The target is the hydrogenase maturation nickel metallochaperone HypA, from the Patescibacteria group.

Target sequence: MHDLHLADKIIKQILEFGRQNNLQKIKSAYIKIGDIFEHGETISPENLQFNLIILSKATLAEGAKYEVEKMDNLGEYEIVEIEG

Starting minibinder sequence: NNKKKIVKFIKELAQEVLNFLDEQEEDDEDDIIKHLKKMVKEFLEEGDWDDPEEVFEDFLLLMKALSQAFPKNEEFRELYEEVIDRLREKLNQ

Co-folded model of the target and the binder:
């Protein structure tokens, strides 16, 4: 369940950014994810994208375009860009 | 002992959630329903060696995802409320 926990953490950060910058809506977010292991498997960018879509519903981030890309880091992620 | 009993109860609730998702109409192909089913199946497969506190936190987050997936769908909301109420009742025993 690490990918769902990671998605929850990312959505909370996106929403906080939106609140701090008085954004009325989040249009897109670009995330890079390194090798984060869960039970011998890495977190899939595709699964993370779906979880972001789900957890953003009924928030100001609903309907945003989420792009998730792999990067060559161990255990790290980065929210590269948020567009409102 | 109590922790093992709670984990077993949570797995039983998760199976009921999976049964509910299996009953949902798939003809309109909701990739979200398929993804939710995958997450519940993975949760059910992982639980036997997880820390009970982690199992509890994972289940609550899974239920949050389910309730947010279709926020205007009354059946999903009712399922969420029922499951959470049953879990609260179990924790008070």
């Amino acid at each position: 369940m690490h990918d769902l926990h990671l998605a929850d953490k990312i959505i909370k950060q996106i929403l906080e950014f939106g609140r701090q910058n008085n954004l009325q809506k989040i249009k897109s977010a670009y995330i890079k994810i390194g090798d984060i292991f869960e039970h011998g498997e890495t977190i899939s960018p595709e699964n993370l994208q779906f979880n972001l879509i789900i957890l953003s519903k009924a928030t100001l981030a609903e309907g945003a375009k989420y792009e998730v890309e792999k990067m060559d880091n161990l255990g790290e992620y980065e929210i590269v860009e948020i567009e409102g | 002992n109590n922790k093992k009993k709670i984990v077993k109860f949570i797995k039983e609730l998760a199976q009921e959630v999976l049964n509910f998702l299996d009953e949902q109409e798939e003809d309109d192909e909701d990739d979200i329903i398929k993804h939710l089913k995958k997450m519940v199946k993975e949760f059910l497969e992982e639980g036997d060696w997880d820390d009970p506190e982690e199992v509890f936190e994972d289940f609550l987050l899974l239920m949050k995802a389910l309730s947010q997936a279709f926020p205007k769908n009354e059946e999903f909301r009712e399922l969420y409320e029922e499951v959470i109420d049953r879990l609260r009742e179990k924790l008070n025993q």

All structures and binding effects here are computed, and only experiments could confirm them.

The first trial puts tyrosine in place of the binder's Asp58, a helix 3 residue that rests against target Met1 and hydrogen-bonds to target His5. The Tyr58 variant is predicted to lose much of its affinity. It has no reliable modelled placement on the target, so its contacts are unknown, but a bulky ring may be a poor substitute for a short hydrogen-bonding side chain here. The starting design remains the incumbent, the best so far.

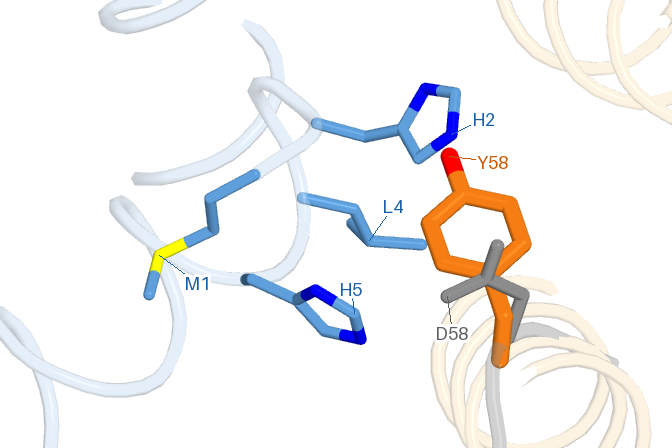
Tyrosine in place of Asp58 near target Met1, His2, Leu4 and His5, with the old side chain gray, the new one orange and target residues blue. Each close-up shows one of several predicted models, with close polar atoms joined by dashes; the text goes by what most predictions agree on, which may be fewer bonds.

Next comes leucine in place of Ala65, also on the binder's helix 3, where the small methyl group touches target Leu4. Carrying this edit, the binder is expected to attach more firmly. Leu65 keeps that contact and reaches target Ile54 and Leu55, while binder Lys64 also comes to lie against Leu55. Leucine probably fills hydrophobic space that alanine leaves empty. This variant becomes the incumbent.

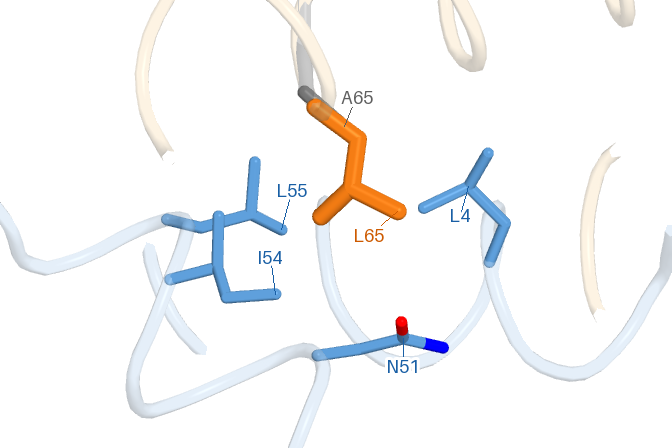
Leucine in place of Ala65, with target Leu4, Asn51, Ile54 and Leu55.

The third trial tests methionine in place of Ile84, on the binder's helix 4, which has no lasting contact with the target. The edit makes predicted binding no different. Met84 also stays clear of the target, as might be expected of a hydrophobic exchange away from the interface. The incumbent stands.

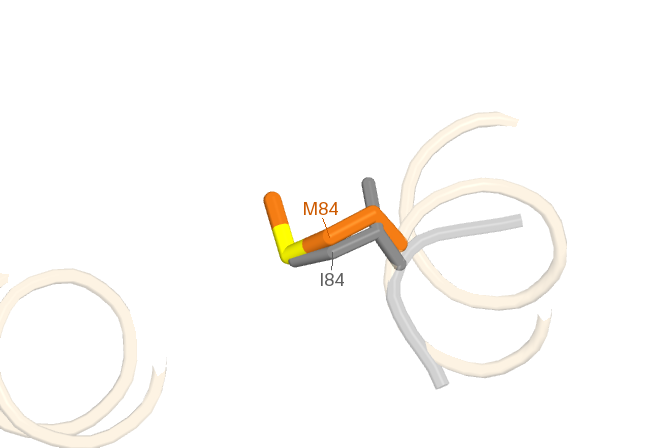
Methionine in place of Ile84, with no target residue near enough to draw.

On the binder's helix 2, tyrosine goes in place of Glu42, whose negative charge sits near that of target Asp3. With this edit, the binder is probably about as strong as the incumbent. Tyr42 finds no steady partner, though binder Asp58 gains a hydrogen bond to the backbone of target Met1. Removing the like charge is apparently not enough, and the edit is not kept.

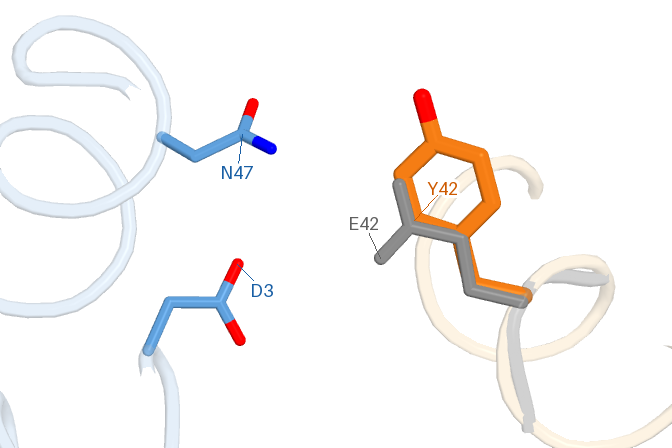
Tyrosine in place of Glu42, with target Asp3 and Asn47.

Three helix 3 edits come together: valine in place of Leu62, and aspartate in place of both Gln68 and Ala69. Leu62 touches target Leu4, and Ala69 grazes target Ile54 and Lys57. Gln68 lies against target Leu55 and hydrogen-bonds to the backbones of Leu55 and Lys57. If these edits are made, binding is likely to be far poorer. The complex cannot be modelled with confidence. Aspartate is shorter than glutamine and lacks its hydrogen-bond donor, which may matter, but the three effects cannot be separated. All are dropped.

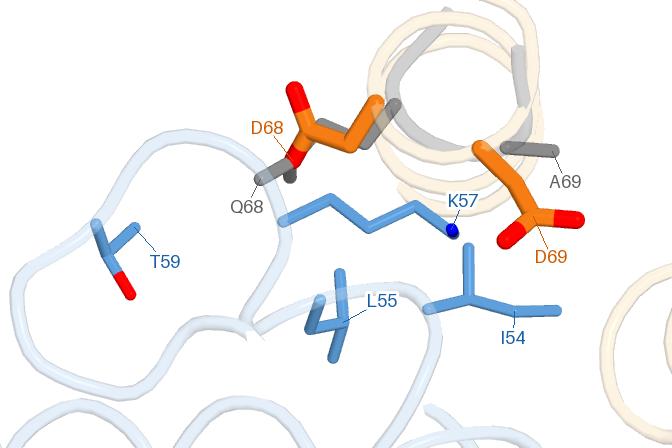
Aspartate in place of Gln68 and Ala69, overlaid on the incumbent's pose, with target Ile54, Leu55, Lys57 and Thr59.

The sixth trial combines valine in place of Phe43, tyrosine in place of Glu46 and phenylalanine in place of Gln68. Phe43 rests on target Met1, Glu46 lies near the like-charged target Glu41, and Gln68 makes its two backbone bonds. Placed in the incumbent, these edits shift predicted binding sharply for the worse. Val43 still touches Met1, Tyr46 only brushes it, and Phe68 lies against target Ile54 and Leu55. Binder Leu62 gains contact with Met1, while binder Lys38 loses its hydrogen bond to target Asn47. The ring cannot replace glutamine's hydrogen bonds, a plausible but unisolated cause. The incumbent stays.

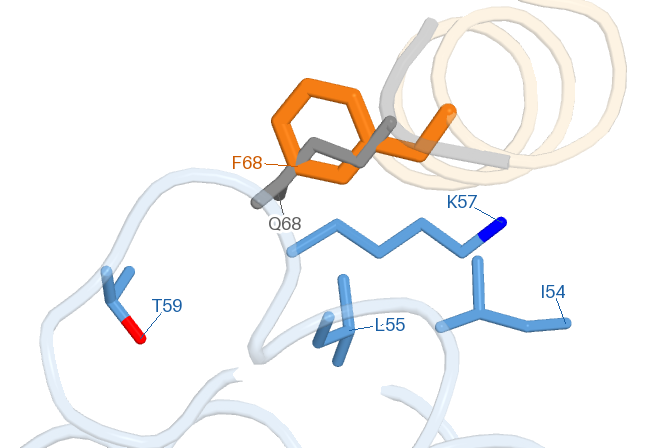
Phenylalanine in place of Gln68, with target Ile54, Leu55, Lys57 and Thr59.

Now the binder receives tyrosine in place of Phe43, asparagine in place of Glu57 and threonine in place of Ala69. Phe43 contacts target Met1, while Glu57 skims target His5 and Ala69 skims target Ile54 and Lys57. This variant is predicted to lose a great deal of affinity. No dependable bound arrangement emerges, leaving no contacts to explain why these modest edits cost so much. None is retained.

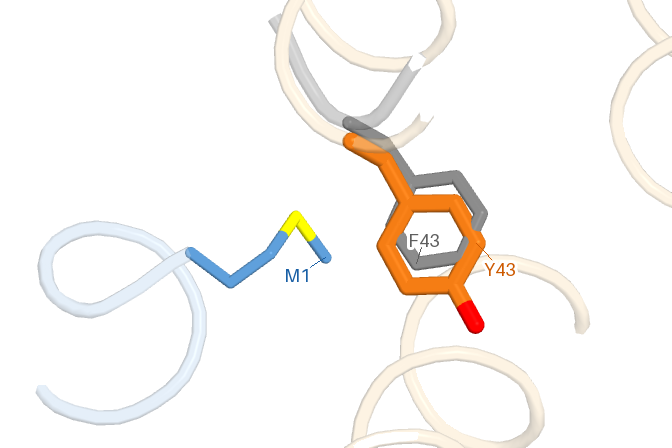
Tyrosine in place of Phe43, with target Met1.

The eighth trial brings arginine in place of Ile32, and aspartate in place of both Glu54 and Glu57. Ile32, on helix 2, lightly touches target Ile54 and Lys57. Binder Glu54 has no steady partner, and Glu57 just reaches target His5. Carrying these edits, the binder is expected to attach much less firmly. Neither aspartate holds a target contact, and Arg32 brings its positive charge close to target Lys57. Repulsion there is a reasonable suspect, although arginine is not tested alone. The edits are set aside.

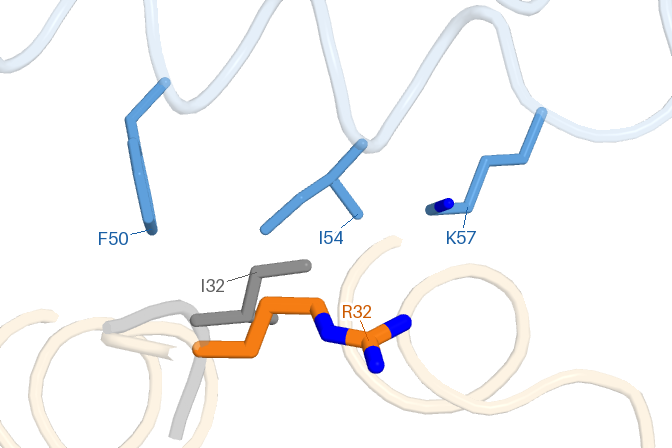
Arginine in place of Ile32, with target Phe50, Ile54 and Lys57.

Glutamine then goes in place of Leu61, a helix 3 residue nestled against target Leu4, His5 and Asp8. The edit makes computed binding much weaker. Gln61 still meets Leu4 and His5 but no longer Asp8. Binder Gln68 loses its bond to the backbone of target Lys57, and binder Trp49 now touches target His39. A polar amide probably suits the greasy Leu4 poorly, and the distant changes suggest a shift in how the binder sits. Leu61 stays.

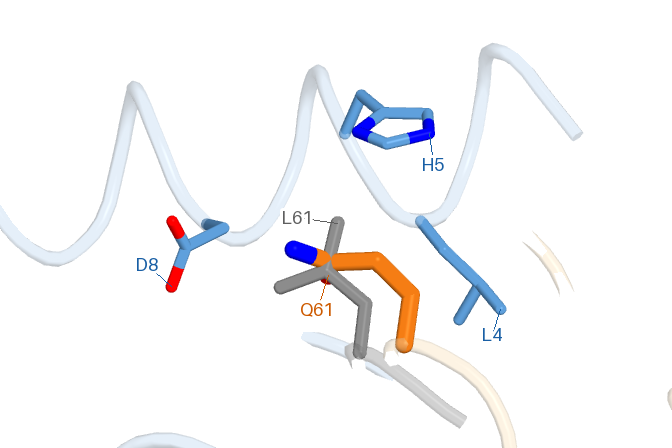
Glutamine in place of Leu61, with target Leu4, His5 and Asp8.

The tenth trial is glutamate in place of Gln68, the binder residue bonded to the backbones of target Leu55 and Lys57. With this edit, the binder is probably far weaker than the incumbent. Glu68 loses both bonds and only grazes target Ile54, Leu55 and Lys57. The two side chains are nearly the same shape, but a charged carboxylate cannot donate hydrogen bonds to backbone carbonyls. A need for that donor would also fit the earlier aspartate and phenylalanine variants. Gln68 is kept.

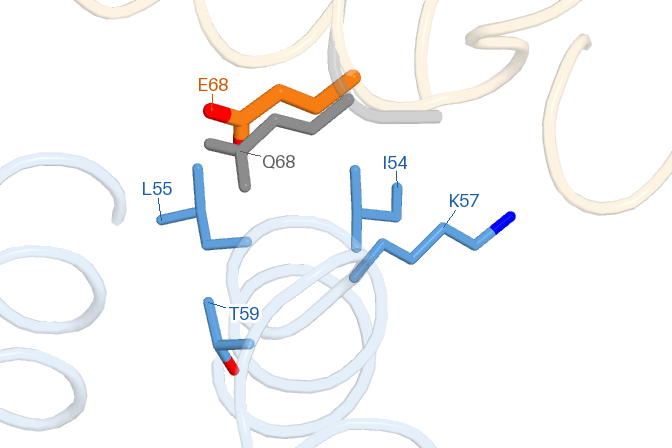
Glutamate in place of Gln68, with target Ile54, Leu55, Lys57 and Thr59.

Next are aspartate in place of Glu29, glutamate in place of Met39 and asparagine in place of Glu46. Glu29 sits in a binder loop with no steady target contact, Met39 lies against target Met1 and Leu4, and Glu46 is near target Glu41. If these edits are made, binding is likely to be comparable. Asp29 remains unengaged, and Asn46 brushes target His39. Glu39 hydrogen-bonds to target Asn47 but approaches the like-charged target Asp3, and binder His35 loses contact with Asn47. Gains and losses may cancel, and the incumbent is unchanged.

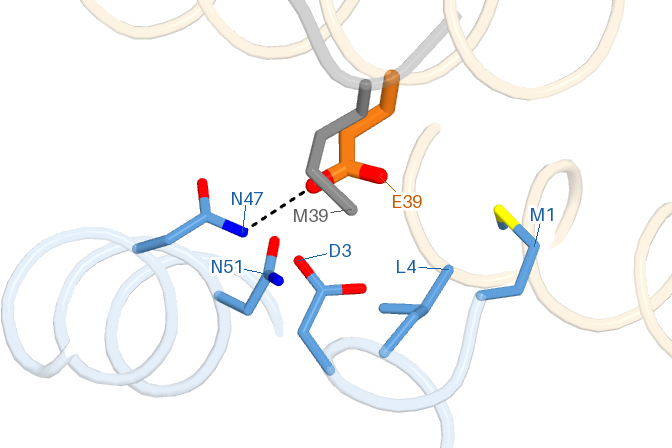
Glutamate in place of Met39, with target Met1, Asp3, Leu4, Asn47 and Asn51.

The twelfth trial joins aspartate in place of Glu46, tyrosine in place of Glu57 and threonine in place of Leu65. The two glutamates lie near target Glu41 and His5 respectively, and Leu65 spans target Leu4, Ile54 and Leu55. In the incumbent, these edits move predicted binding far in the unfavorable direction. The modelled placement is too uncertain to give contacts. Small, polar threonine may leave the hydrophobic patch underfilled, though the other edits could contribute. None goes forward.

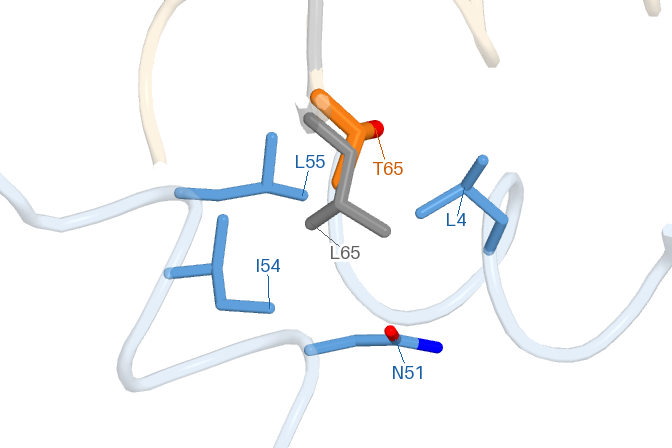
Threonine in place of Leu65, with target Leu4, Asn51, Ile54 and Leu55.

Glutamate goes in place of the binder's Ala69, which makes only glancing contact with target Ile54 and Lys57. The Glu69 variant is predicted to lose affinity by a wide margin. It lies against Ile54 and forms a salt bridge with Lys57, but neighboring binder Gln68 loses its bond to the backbone of target Leu55. The larger side chain seems to disturb a more valuable interaction than it adds. Ala69 remains.

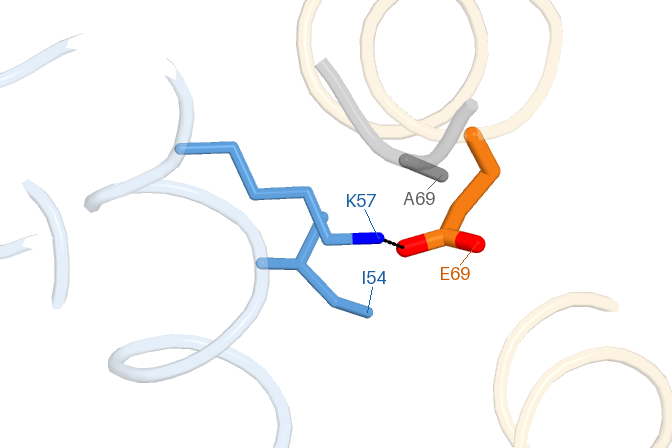
Glutamate in place of Ala69, with target Ile54 and Lys57.

The fourteenth trial tries leucine in place of Glu42, the binder's acid beside target Asp3. Carrying it, the binder is expected to attach about as firmly as before. Leu42 just reaches target Asn47, and binder Asp58 again gains a bond to the backbone of target Met1. Like tyrosine, leucine removes the charge while apparently offering these polar surroundings little in return. It is not adopted.

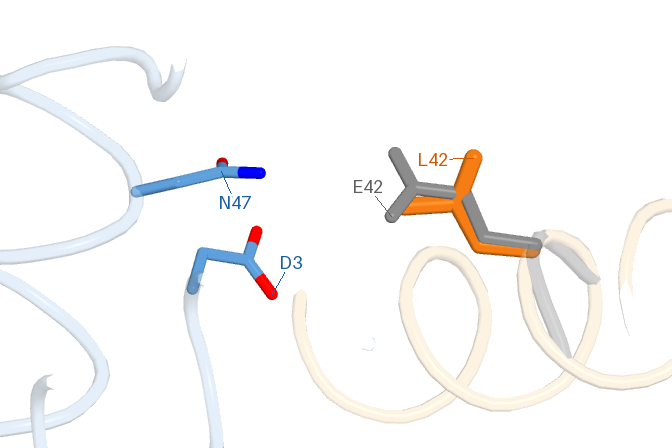
Leucine in place of Glu42, with target Asp3 and Asn47.

Another helix 3 combination has glutamine in place of Glu57, aspartate in place of Gln68 and tyrosine in place of Ala69. Glu57 skims target His5, Gln68 bonds to the target backbone at Leu55 and Lys57, and Ala69 grazes target Ile54 and Lys57. Together the edits make predicted binding far weaker. No trustworthy complex results. Losing the donor at 68 and adding bulk at 69 would both fit earlier trials, but neither can be singled out. The incumbent holds.

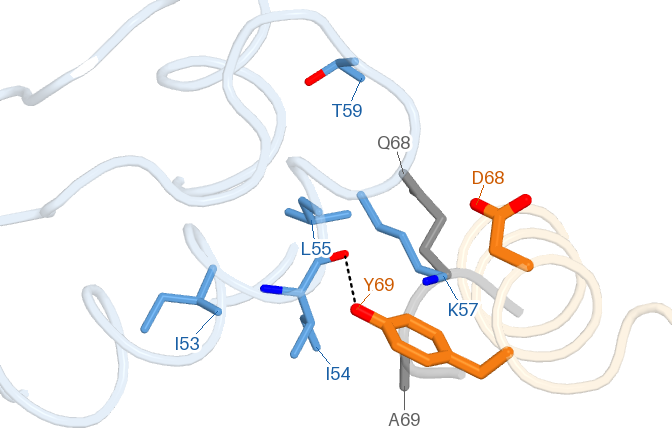
Aspartate in place of Gln68 and tyrosine in place of Ala69, with target Ile53, Ile54, Leu55, Lys57 and Thr59.

The sixteenth trial places glutamine in place of Asp58, which touches target Met1 and hydrogen-bonds to target His5. With this edit, the binder is probably weaker than the incumbent. Gln58 keeps the Met1 contact but loses the His5 bond. Taken with the larger predicted loss for tyrosine, this suggests that the site prefers a short carboxylate. Asp58 stays.

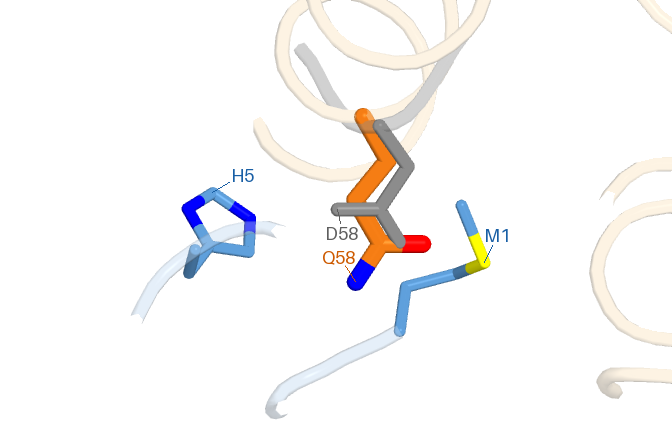
Glutamine in place of Asp58, with target Met1 and His5.

Phenylalanine goes in place of Leu65, the binder's contact with target Leu4, Ile54 and Leu55. If this edit is made, binding is likely to be much poorer. Phe65 keeps all three partners and adds target Asn51, and the backbone of binder Ala69 gains a hydrogen bond to target Lys57. However, binder His35 and Lys38 both lose hold of target Asn47, and binder Lys64 leaves target Leu55. The ring may be too large, prying neighboring contacts apart. Leu65 is retained.

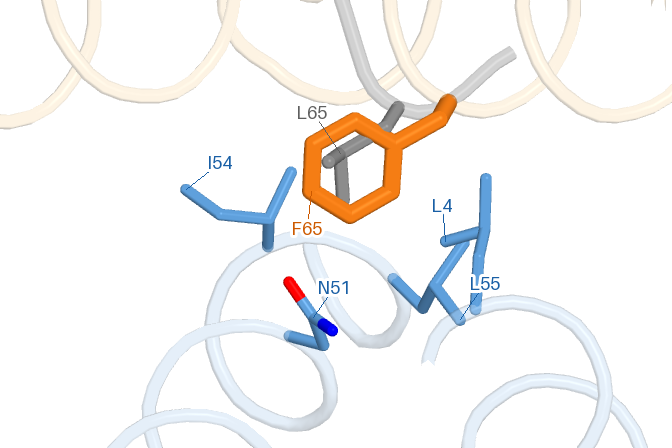
Phenylalanine in place of Leu65, with target Leu4, Asn51, Ile54 and Leu55.

The eighteenth trial combines lysine in place of Glu42, aspartate in place of Glu57 and valine in place of Leu66. Glu42 is near the like-charged target Asp3, Glu57 skims target His5, and Leu66 has no steady target contact. Placed in the incumbent, these edits shift predicted binding favorably. Lys42 lies against target Met1 and forms salt bridges with target Asp3 and Glu38, while binder Asp58 gains the bond to Met1's backbone. Asp57 still only skims His5, and Val66 stays off the interface. Turning repulsion into attraction is the likeliest explanation, since neutral residues at 42 make no predicted difference, but lysine is not tested alone. All three edits are kept.

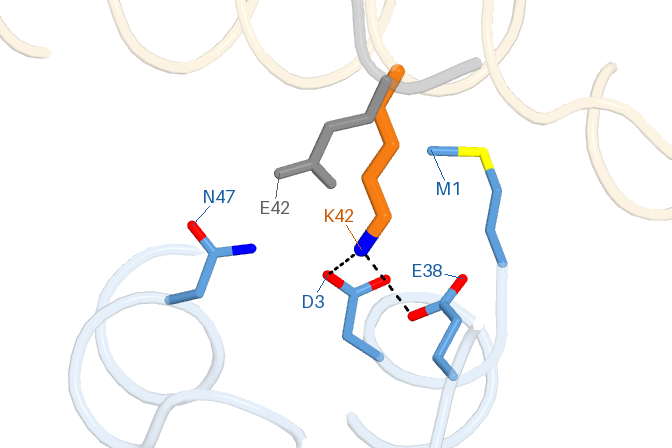
Lysine in place of Glu42, with target Met1, Asp3, Glu38 and Asn47.

This variant is the best overall. It differs from the start by Lys42, Asp57, Leu65 and Val66, has a confidently modelled interface, and is predicted to bind far better.

Final sequence: NNKKKIVKFIKELAQEVLNFLDEQEEDDEDDIIKHLKKMVKKFLEEGDWDDPEEVFDDFLLLMKLVSQAFPKNEEFRELYEEVIDRLREKLNQ

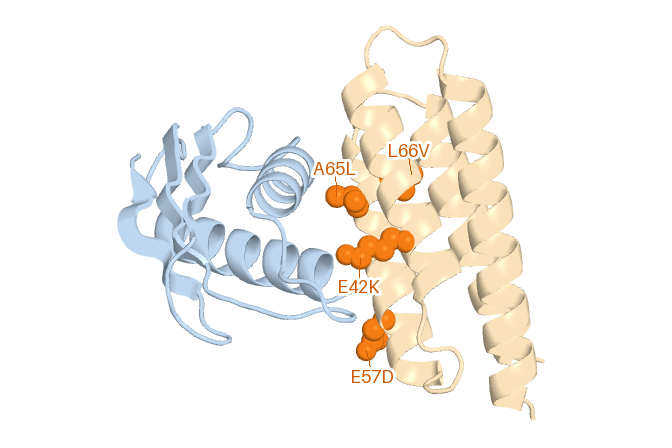
The final complex, with the target pale blue, the binder pale orange and the side chains that differ from the start as orange spheres.

The predictions favor a binder that covers the target's Leu4, Ile54 and Leu55 with medium-sized aliphatic side chains on helix 3, notably leucine at 61 and 65. Polar contacts flank this patch: aspartate at 58 for target Met1 and His5, lysine at 64 for target Asp8, and glutamine at 68 for the backbone of target Leu55 and Lys57. On helix 2, the favored design keeps His35 and Lys38 against target Asn47 and Phe43 against target Met1, and a positive charge at 42 appears to suit target Asp3 and Glu38.

The predictions disfavor longer replacements for binder Asp58, a polar amide at 61, an aromatic ring at 65 and loss of the hydrogen-bond donor at 68. With less certainty, they also argue against anything larger than alanine at 69 and a positive charge at 32, near target Lys57. A new contact seems to help only when the existing hydrogen bonds and close fit survive it.